# Tuning an antibody against a Shouchella DUF3977 protein

The starting design is an antibody Fv that sits across the strands and loops of a DUF3977 family protein from Shouchella. All structures and binding effects here come from computation, not from laboratory measurement.

Target: MKYIECGWGNRWVLRTEVEHRDGSETEYRGWKGPVSVQSVYFRLWVGQTILILDSKEGWKRQQKTQSRFKCVVGLVSN

Starting design: VH: QVKLVESGGGVVQPGRSLRLSCEASGFFFSYGLMHWVRQAPGKGLEWVAVIFLYRDYKYYADSVKGRFTISRDNSKNTVFMQMDSLRAEDTAVYYCHRILKLSPDWEFYWGQGTLVTVSS VL: DIQMTQSPSTLSASVGDRVTITCRASQFINNRLAWYQQKPGKAPKLLIYKANILESGVPSRFSGSGSETHFTLTISSLQPDDVATYYCQETYLARTTFGQGTKVEIK

A model of the two together, with the target as the first chain:
């Protein structure tokens, strides 16, 4: 499984992460390889809340103890 | 809000079978891994099996390979473990355990456990 | 498979003491190391993941350090509520493994 994301409020602007068959991951700077898009997602940190939207799974929110403002948009690929 | 609820534990004789279930809620079930982890009375944590929730990849500890089978039904948010040819050393509390390493927030969840006792 | 060696097996300290638990991996696991607290009759409770990220709601007296193969959990000032058994877990491979555990007691 591969995901490619673009974020604001992070050290990176664009990255690719690959989860391998053995469960390990490799992170790449930028866009890596072709995609077979499975879903698209959006995540927003506002105060102690994270709002998570996923085109396949729907939406949810999570509560954290640390306050943050940050957002990420991305895709999940085979 | 997140729940992992194990069921199917009990007392059985050696050589018999049990089927464990883990029903999940409060997270996106289509991503990440689900594990079974066991703990024998007074002992440490021992990983038993894993299934990928988005692929048909499965791995087993050597101690249970060939006897235990992990499976899933994503339409029911449920993971199963069929335990055949049970032995006394399989006596333990069995936990359902979720790992997701999808950025930016990883998920590490545990169920309450279900007790399996294998004795004559 | 990766072997996780945890030390010490048992640790006895006074309230307010700095407590250090170590965990060594038999091979490279990057920073994919989690620490758990477990009290009798309960499931493990996550304290730290990615070697040094404190889980939400965990007291700040807990901290983690290390990378690659050597990791440390530190309790800066031991409290009575910290009496428990602690485990490390490598979360690098799908075939995840645990350390043997460290039982922490108060003198």
């Amino acid at each position: 499984m591969k995901y490619i994301e673009c974020g604001w409020g992070n050290r990176w602007v664009l990255r690719t992460e690959v989860e391998h068959r053995d469960g390990s991951e490799t992170e790449y700077r930028g866009w890596k390889g072709p995609v077979s898009v499975q879903s698209v997602y959006f995540r927003l940190w506002v105060g102690q809340t994270i709002l998570i939207l996923d085109s396949k799974e729907g939406w949810k929110r999570q509560q954290k103890t640390q306050s943050r403002f940050k957002c990420v948009v991305g895709l999940v690929s085979n | 809000q997140v729940k992992l609820v194990e069921s199917g534990g009990g007392v059985v004789q050696p050589g018999r079978s049990l089927r464990l279930s883990c029903e999940a809620s409060g997270f996106f079930f289509s991503y990440g891994l689900m594990h079974w982890v066991r703990q024998a009375p007074g002992k440490g944590l021992e990983w038993v099996a894993v299934i990928f929730l988005y692929r048909d990849y499965k791995y087993y500890a050597d101690s249970v390979k060939g006897r235990f089978t992990i499976s899933r039904d994503n339409s029911k948010n449920t993971v199963f473990m069929q335990m055949d040819s049970l032995r006394a050393e399989d006596t333990a509390v069995y936990y359902c355990h979720r790992i997701l390493k999808l950025s930016p927030d990883w998920e590490f969840y545990w169920g309450q456990g279900t007790l399996v006792t294998v004795s004559s | 498979d990766i072997q996780m060696t945890q030390s010490p097996s048992t640790l006895s300290a006074s309230v307010g003491d700095r407590v250090t638990i170590t965990c060594r991996a038999s091979q490279f696991i990057n920073n994919r190391l989690a620490w758990y607290q477990q009290k009798p009759g309960k499931a493990p409770k996550l304290l730290i993941y990615k070697a040094n990220i404190l889980e939400s709601g965990v007291p700040s007296r807990f901290s983690g350090s290390g990378s690659e193969t050597h990791f440390t959990l530190t309790i800066s000032s031991l409290q009575p509520d910290d009496v428990a058994t602690y485990y490390c877990q490598e979360t690098y491979l799908a075939r995840t493994t645990f350390g043997q555990g460290t039982k922490v007691e108060i003198k």

Antibody residues carry H: or L: for the heavy or light chain and are numbered sequentially along each. Residues without a prefix belong to the target.

CDR-H1 lies against Asp54 and Glu57, while CDR-H2 and CDR-L3 meet the stretch from Glu19 to Ser24. CDR-H3 packs on Tyr3, Arg43 and Trp45 and forms salt bridges with Glu25 and Lys60. CDR-L2 reaches Thr65.

## H:F27K and H:P104Q

H:Phe27 in CDR-H1 grazes Lys60, and H:Pro104 in CDR-H3 rests on Trp45. Replacing both is predicted to be advantageous, and this design becomes the running best.

H:Lys27 hydrogen-bonds to the Trp59 backbone, while H:Gln104 bonds to Glu5 and Asn10 and lies against Arg15. Both add polar groups that the old side chains lack, so either could explain the gain.

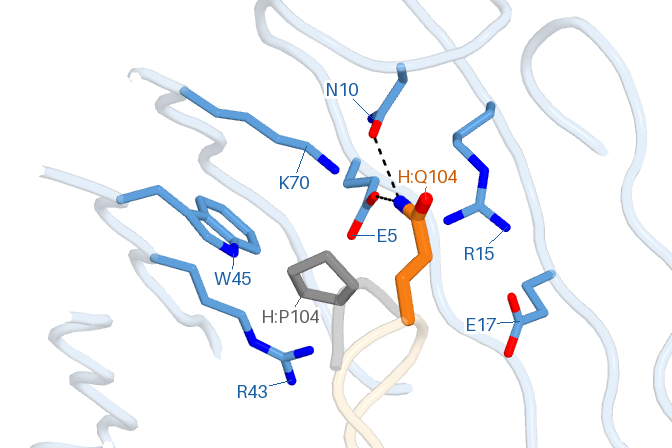
H:P104Q near Glu5, Asn10, Arg15 and Trp45, with the old side chain gray, the new one orange and target residues blue. In every panel, a dashed line is a polar contact in that particular model; the text goes by what most predictions agree on, which may be fewer bonds.

## H:F29Y, H:Y57L, H:Y59W and L:S56D

H:Phe29 brushes Glu57. In CDR-H2, H:Tyr57 packs on Arg21 and H:Tyr59 bonds to its backbone. L:Ser56 in CDR-L2 lightly touches Gln63 and Thr65. The mutations are predicted to be tolerated, and the running best stays.

L:Asp56 hydrogen-bonds to Thr65 and Gln66, and H:Trp59 packs on Asp22, but the hold on Arg21 loosens. Gains and losses may cancel.

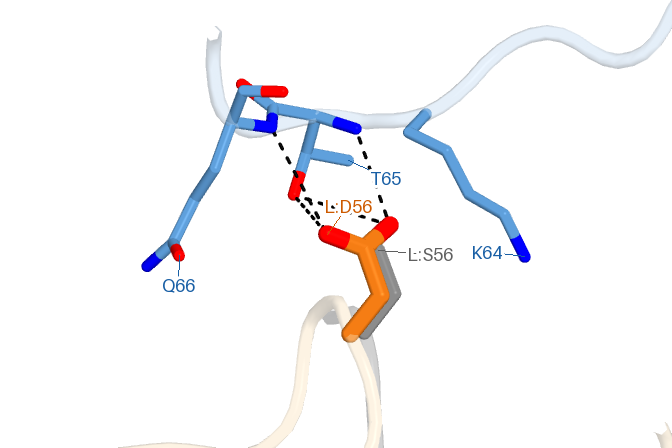
L:S56D beside Lys64, Thr65 and Gln66, with the old binder laid onto the new pose.

## L:S56Y

L:Ser56, still only skimming Gln63 and Thr65, becomes tyrosine. This is predicted to stabilize the complex and is carried forward.

The ring packs on Gln63 and Lys64, its backbone bonds to Thr65, and L:Leu54 also settles against Thr65. Long polar side chains have greasy stems, which probably give a ring surface that serine is too short to cover.

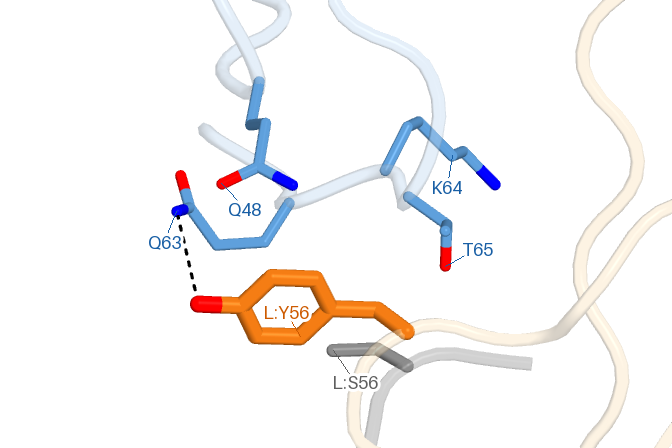
L:S56Y with Gln63, Lys64 and Thr65.

## H:Q104P and H:Y109N

H:Gln104 now bonds to Glu5, Asn10 and Lys70, and H:Tyr109, also in CDR-H3, bonds to Gln62. The design comes out behind in the prediction and is dropped.

Proline packs on Arg43, Trp45 and Ile50, while H:Asn109 finds no steady partner. The lost hydrogen bonds are a plausible cost in this setting, though neither mutation is isolated.

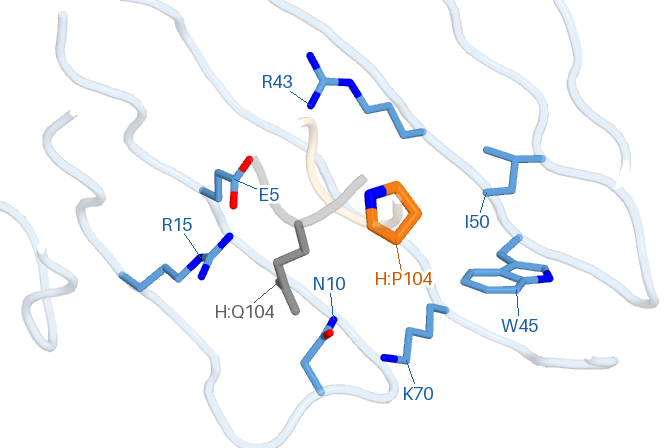
H:Q104P among Glu5, Asn10, Arg43, Trp45, Ile50 and Lys70.

## H:L102A

H:Leu102 in CDR-H3 bonds to Arg43 through its backbone. Trimming it to alanine is predicted to be neutral, so it is not adopted here.

Alanine keeps that bond and packs on Tyr3, suggesting that leucine's extra bulk contributes little.

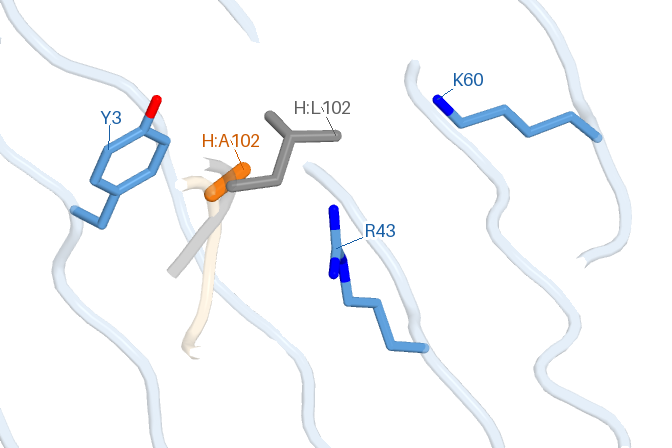
H:L102A with Tyr3, Arg43 and Lys60.

## H:Y31K, H:L102A, H:S103Y and H:Y109N

H:Tyr31 in CDR-H1 bonds to Ser39 and Asp54 and packs on Glu57 and Val76. H:Leu102 holds Arg43 by its backbone, H:Ser103 bonds to Glu5 and Arg15, and H:Tyr109 to Gln62. The combination comes out ahead in the prediction and becomes the running best.

H:Tyr103 nestles against Tyr3, Tyr41 and Ile52, hydrogen-bonds to Asp54 and takes over the backbone bond to Arg43. H:Lys31 forms a salt bridge with Glu57, H:Ala102 touches Tyr3, and H:Asn109 has no lasting contact. H:Asp105 also gains a salt bridge with Lys60. Tyrosine seems well matched to a hydrophobic patch with an acidic edge, but the credit belongs to the set.

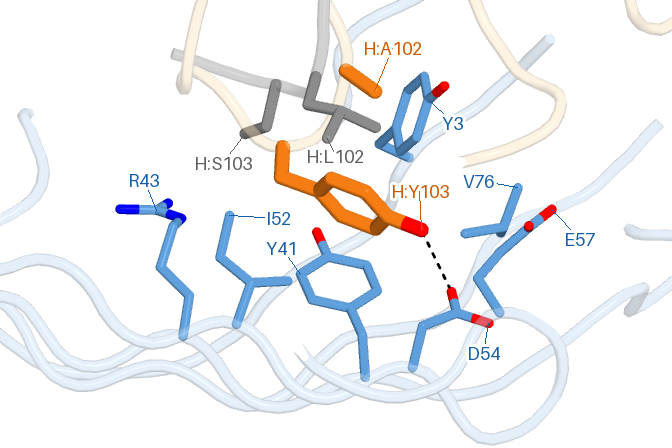
H:S103Y and H:L102A with Tyr3, Tyr41, Arg43, Ile52 and Asp54.

## H:Y54F and H:Y103F

H:Tyr54 in CDR-H2 packs on Met1 and bonds to Glu19, while H:Tyr103 bonds to Asp54 from its patch. Removing both hydroxyls is predicted to be damaging, and the tyrosines stay.

H:Phe54 still packs on Met1 and Glu19, but H:Phe103 keeps only Tyr3. One or both hydroxyls probably help anchor their rings to the target's carboxylates.

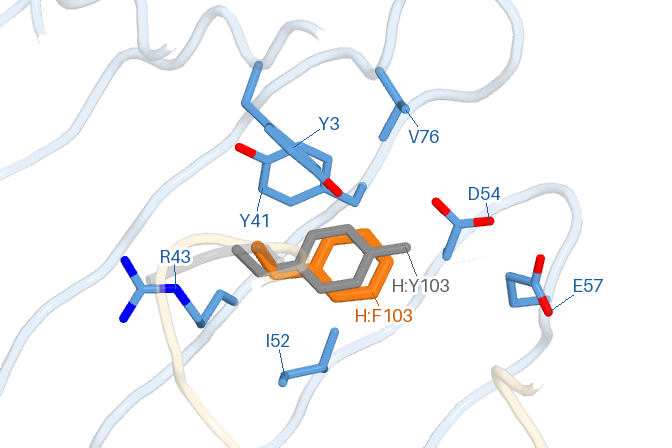
H:Y103F with Tyr3, Tyr41, Ile52 and Asp54.

## H:F29L, H:K31E, H:Y103W and L:R32M

H:Phe29 skims Glu57, H:Lys31 pairs with it, and H:Tyr103 fills its patch. L:Arg32 in CDR-L1 pairs with Glu25. These mutations are predicted to destabilize the complex severely and are discarded.

H:Glu31 puts negative charge beside Asp54 and Glu57, and L:Met32 loses Glu25. H:Trp103 shifts toward Glu5, Arg15 and Glu17, while H:Asp105 loses its bridges to Lys60 and Lys64. Repulsion and a displaced CDR-H3 likely compound each other.

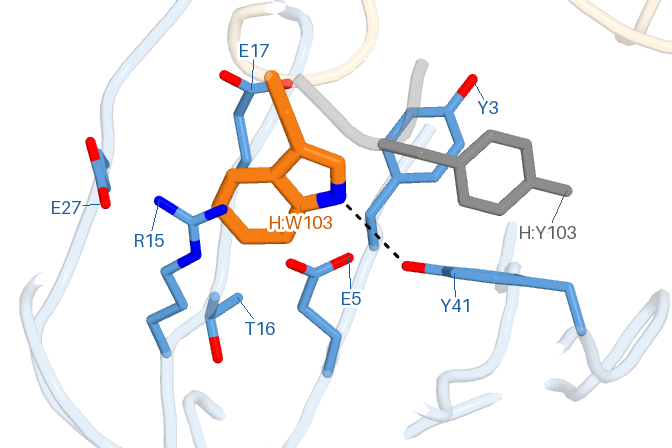
H:Y103W with Tyr3, Glu5, Arg15 and Glu17, the old binder laid onto the new pose.

## H:L33D, H:F52N, H:Y54L and H:Y59H

H:Leu33 grazes Glu19 and H:Tyr54 bonds to it. H:Phe52 packs on Arg21, whose backbone bonds to H:Tyr59. The design falls behind in the prediction and is set aside.

H:Asp33 brings a like charge near Glu19, and H:Leu54 cannot bond to it. H:Asn52 loses contact and H:His59 hardly reaches Arg21. This edge of the target appears to prefer the original aromatics.

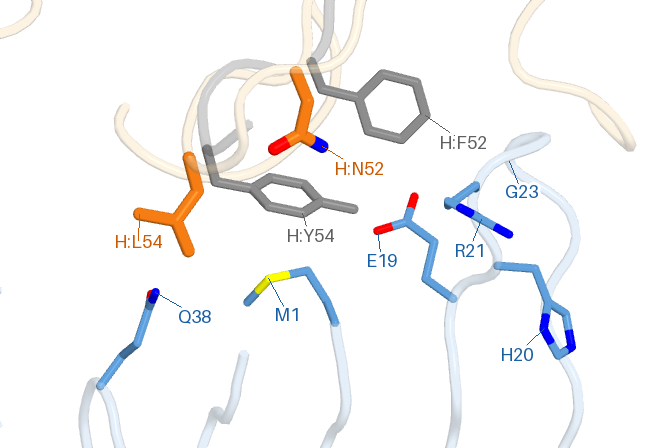
H:Y54L and H:F52N with Met1, Glu19, Arg21 and Gln38.

## H:K31L, H:L33I, L:L54F and L:Y92T

H:Lys31 pairs with Glu57, H:Leu33 brushes Glu19, L:Leu54 holds Thr65, and L:Tyr92 in CDR-L3 lies on Ser24. The prediction is about level, leaving the running best unchanged.

L:Phe54 and L:Thr92 preserve the backbone bonds to Thr65 and Ser24, which may explain the tolerance. H:Ile33 makes no steady contact, and H:Leu31 simply packs on Glu57, so that salt bridge looks dispensable.

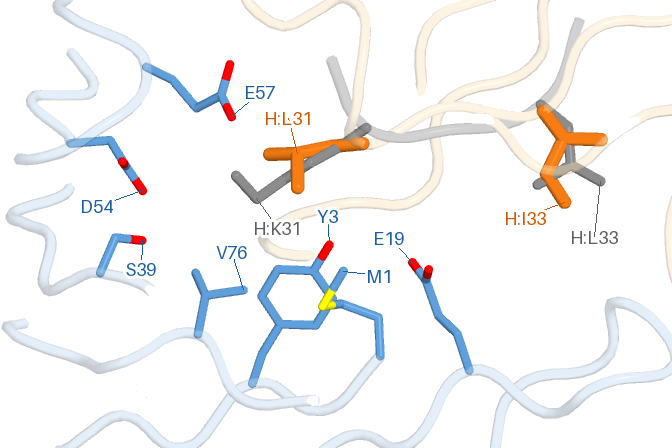
H:K31L and H:L33I with Glu19, Asp54, Glu57 and Val76.

## L:A94N

L:Ala94 in CDR-L3 pairs backbone to backbone with Asp22. Asparagine is predicted to be tolerated but is not kept.

It retains that pairing and bonds to the Arg21 backbone, while H:Tyr59 moves its bond to the Arg21 side chain. Hydrogen bonds at an exposed loop compete with water, which may limit their value.

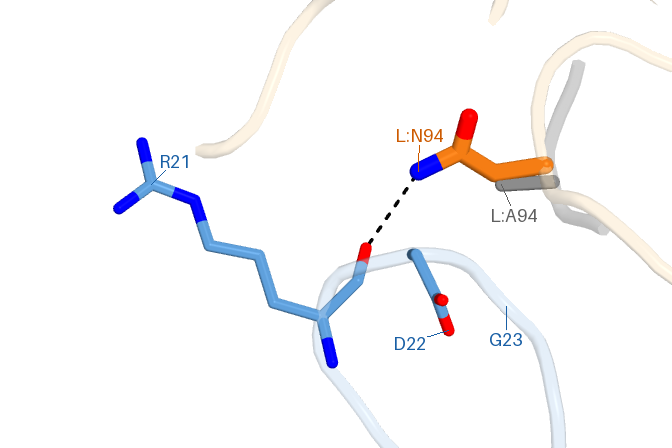
L:A94N with Arg21, Asp22 and Gly23.

## H:F29N, H:E107N, L:Y56S and L:L93H

H:Phe29 grazes Glu57, and H:Glu107 in CDR-H3 engages Lys60 and Gln62. L:Tyr56 covers Gln63 through Thr65, and L:Leu93 packs on Asp22. The set is predicted to be damaging and is dropped.

H:Asn29 packs on Glu57, but H:Asn107 loses the Lys60 salt bridge, L:Ser56 keeps only Gln63, and L:His93 drifts from Asp22. The result fits the earlier benefit of L:Tyr56, though other losses may contribute.

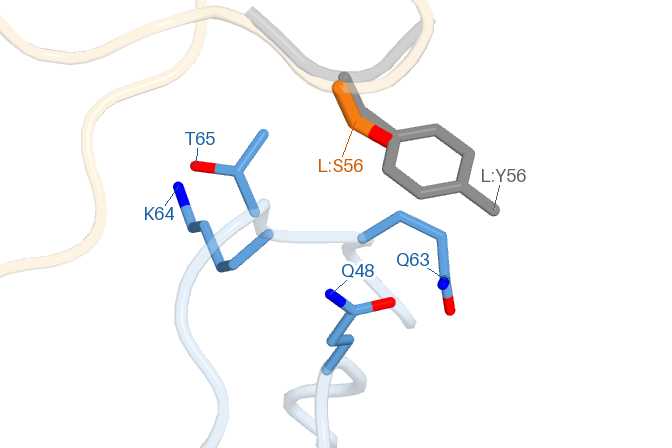
L:Y56S with Gln63, Lys64 and Thr65.

## H:F29Y, H:A102L, L:R32F and L:Y49W

H:Phe29 brushes Glu57, H:Ala102 touches Tyr3, L:Arg32 pairs with Glu25, and the framework residue L:Tyr49 bonds to Lys64. The design comes out behind in the prediction and goes no further.

The heavy-chain replacements keep similar contacts. However, both L:Phe32 and H:Lys101 lack a salt bridge to Glu25, and L:Trp49 loses the Lys64 bond. These polar losses are the likelier cause.

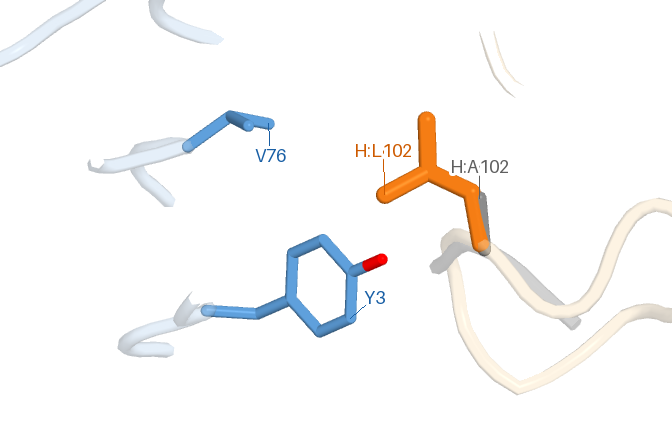
H:A102L with Tyr3 and Val76.

## H:K31N and H:Y57R

H:Lys31 pairs with Glu57 and packs on Val76, while H:Tyr57 lies on Arg21. The prediction shows little change, and the running best stands.

H:Asn31 makes only faint contacts, again suggesting that a positive charge is optional there. H:Arg57 packs on Arg21 despite the like charge, perhaps because arginines can stack.

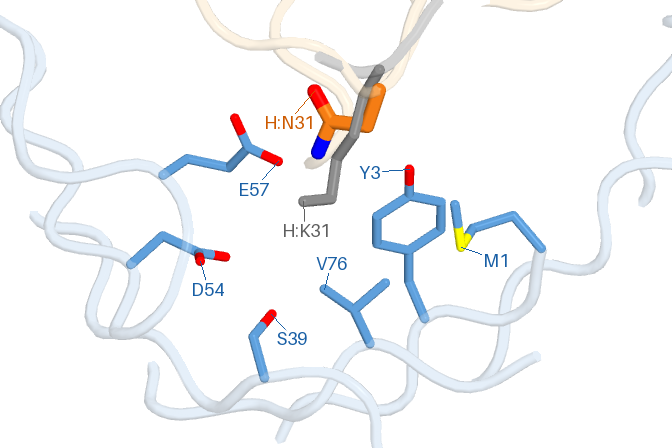
H:K31N with Met1, Tyr3, Glu57 and Val76.

## H:Y57F, H:A102L, H:Y103R and L:R32Y

H:Tyr57 rests on Arg21, H:Ala102 on Tyr3 and H:Tyr103 in its patch, while L:Arg32 pairs with Glu25. The mutations are predicted to destabilize the complex and are not retained.

H:Phe57 keeps its packing, but H:Leu102 only grazes Arg43 and H:Arg103 leaves the patch to pair with Glu17. Both Glu25 salt bridges vanish again. The new ion pair apparently cannot repay these losses.

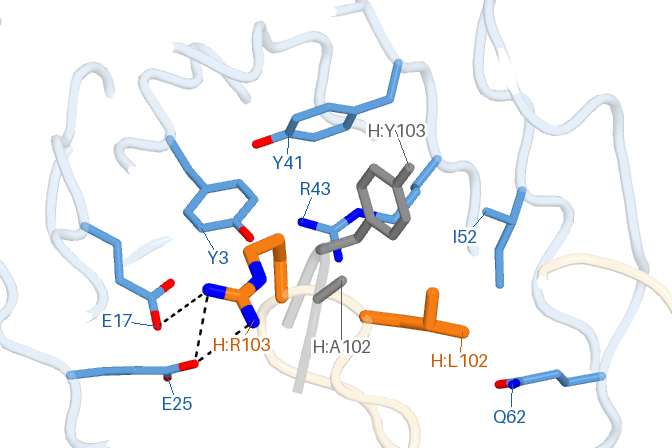
H:Y103R and H:A102L with Tyr3, Glu17, Glu25, Tyr41 and Arg43.

## H:Y103H and H:Q104P

H:Tyr103 sits on Tyr3, Tyr41 and Ile52 and bonds to Asp54. H:Gln104 now bonds to Arg15 and Arg43. The pair is predicted to be tolerated, without displacing the running best.

Histidine keeps Tyr3, Tyr41 and the Asp54 bond, suggesting that a ring with a hydrogen-bond donor suffices. Proline packs on Ile52 and Lys60 and bonds to Arg43 through its backbone, so the value of H:Gln104 seems to depend on its surroundings.

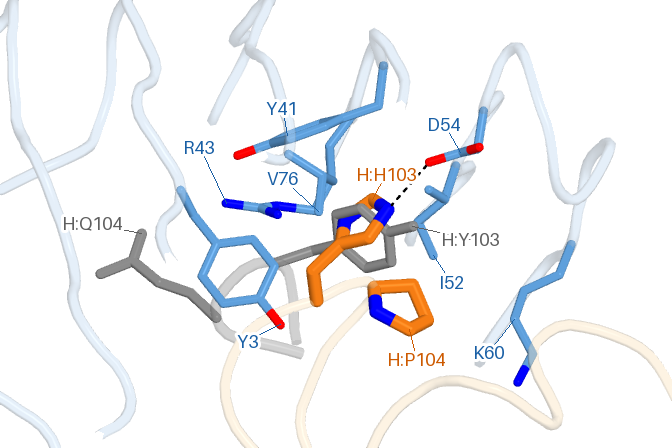
H:Y103H and H:Q104P with Tyr3, Tyr41, Arg43, Ile52 and Asp54.

## H:F29R, H:F52Y, H:Y103F and L:Y56S

H:Phe29 skims Glu57, H:Phe52 packs on Arg21, H:Tyr103 bonds to Asp54, and L:Tyr56 covers Gln63 through Thr65. The design comes out behind in the prediction and is discarded.

H:Tyr52 gains bonds to the Arg21 and Gly23 backbones, while H:Arg29 finds no steady partner. H:Phe103 packs on Tyr41 and Arg43 without the Asp54 bond, and L:Ser56 scarcely reaches the target. Losing those two tyrosines probably outweighs the gain.

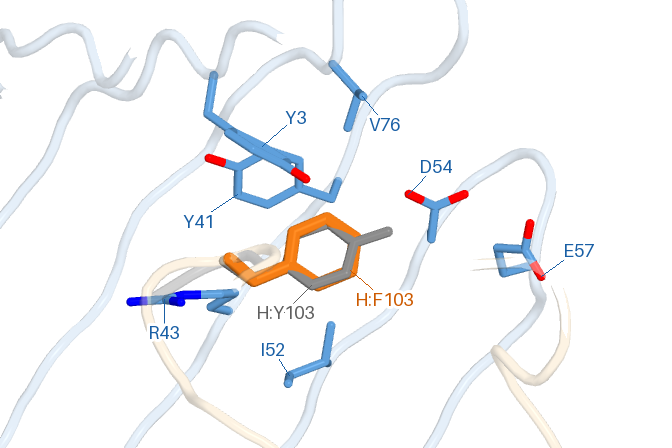
H:Y103F with Tyr41, Arg43, Ile52 and Asp54.

## The best design

The overall best carries H:F27K, H:Y31K, H:L102A, H:S103Y, H:P104Q, H:Y109N and L:S56Y. It comes out far ahead of the start in the prediction, with a confidently modelled interface.

Final design: VH: QVKLVESGGGVVQPGRSLRLSCEASGKFFSKGLMHWVRQAPGKGLEWVAVIFLYRDYKYYADSVKGRFTISRDNSKNTVFMQMDSLRAEDTAVYYCHRILKAYQDWEFNWGQGTLVTVSS VL: DIQMTQSPSTLSASVGDRVTITCRASQFINNRLAWYQQKPGKAPKLLIYKANILEYGVPSRFSGSGSETHFTLTISSLQPDDVATYYCQETYLARTTFGQGTKVEIK

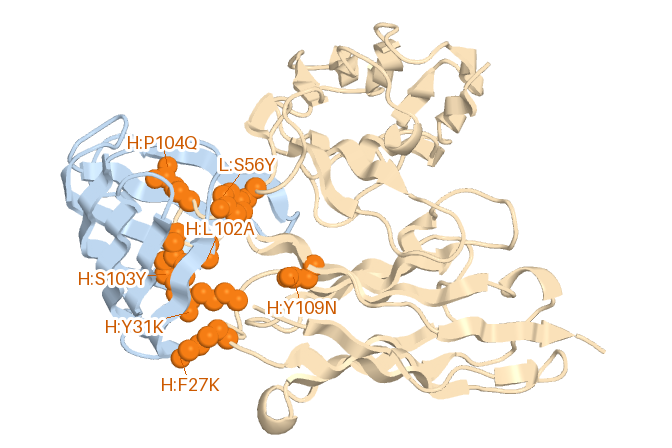
The whole final complex, target pale blue and binder pale orange, with side chains that differ from the start as orange spheres.

## What this target wants

The predictions favor a ring at H:103 that packs on Tyr3 and Tyr41 and donates a hydrogen bond to Asp54. Tyrosine and histidine both do this, whereas designs with phenylalanine, tryptophan or arginine fall behind, always alongside other mutations. The cleanest evidence supports tyrosine at L:56, lying across Gln63 and Lys64.

Around these anchors, the models favor matched charges, with H:Lys101 and L:Arg32 facing Glu25, and H:Asp105 and H:Glu107 facing the lysine-bearing edge around Lys60. They also favor keeping the CDR-H2 aromatics around Glu19 and Arg21, with H:Tyr54 bonded to Glu19. H:102 can be small, and L:92 and L:94 appear to contribute mainly through their backbones.

H:31 accepts positive or neutral side chains. The predictions argue against acids there or at H:33, beside the target's own carboxylates, and against giving up the Glu25 salt bridges.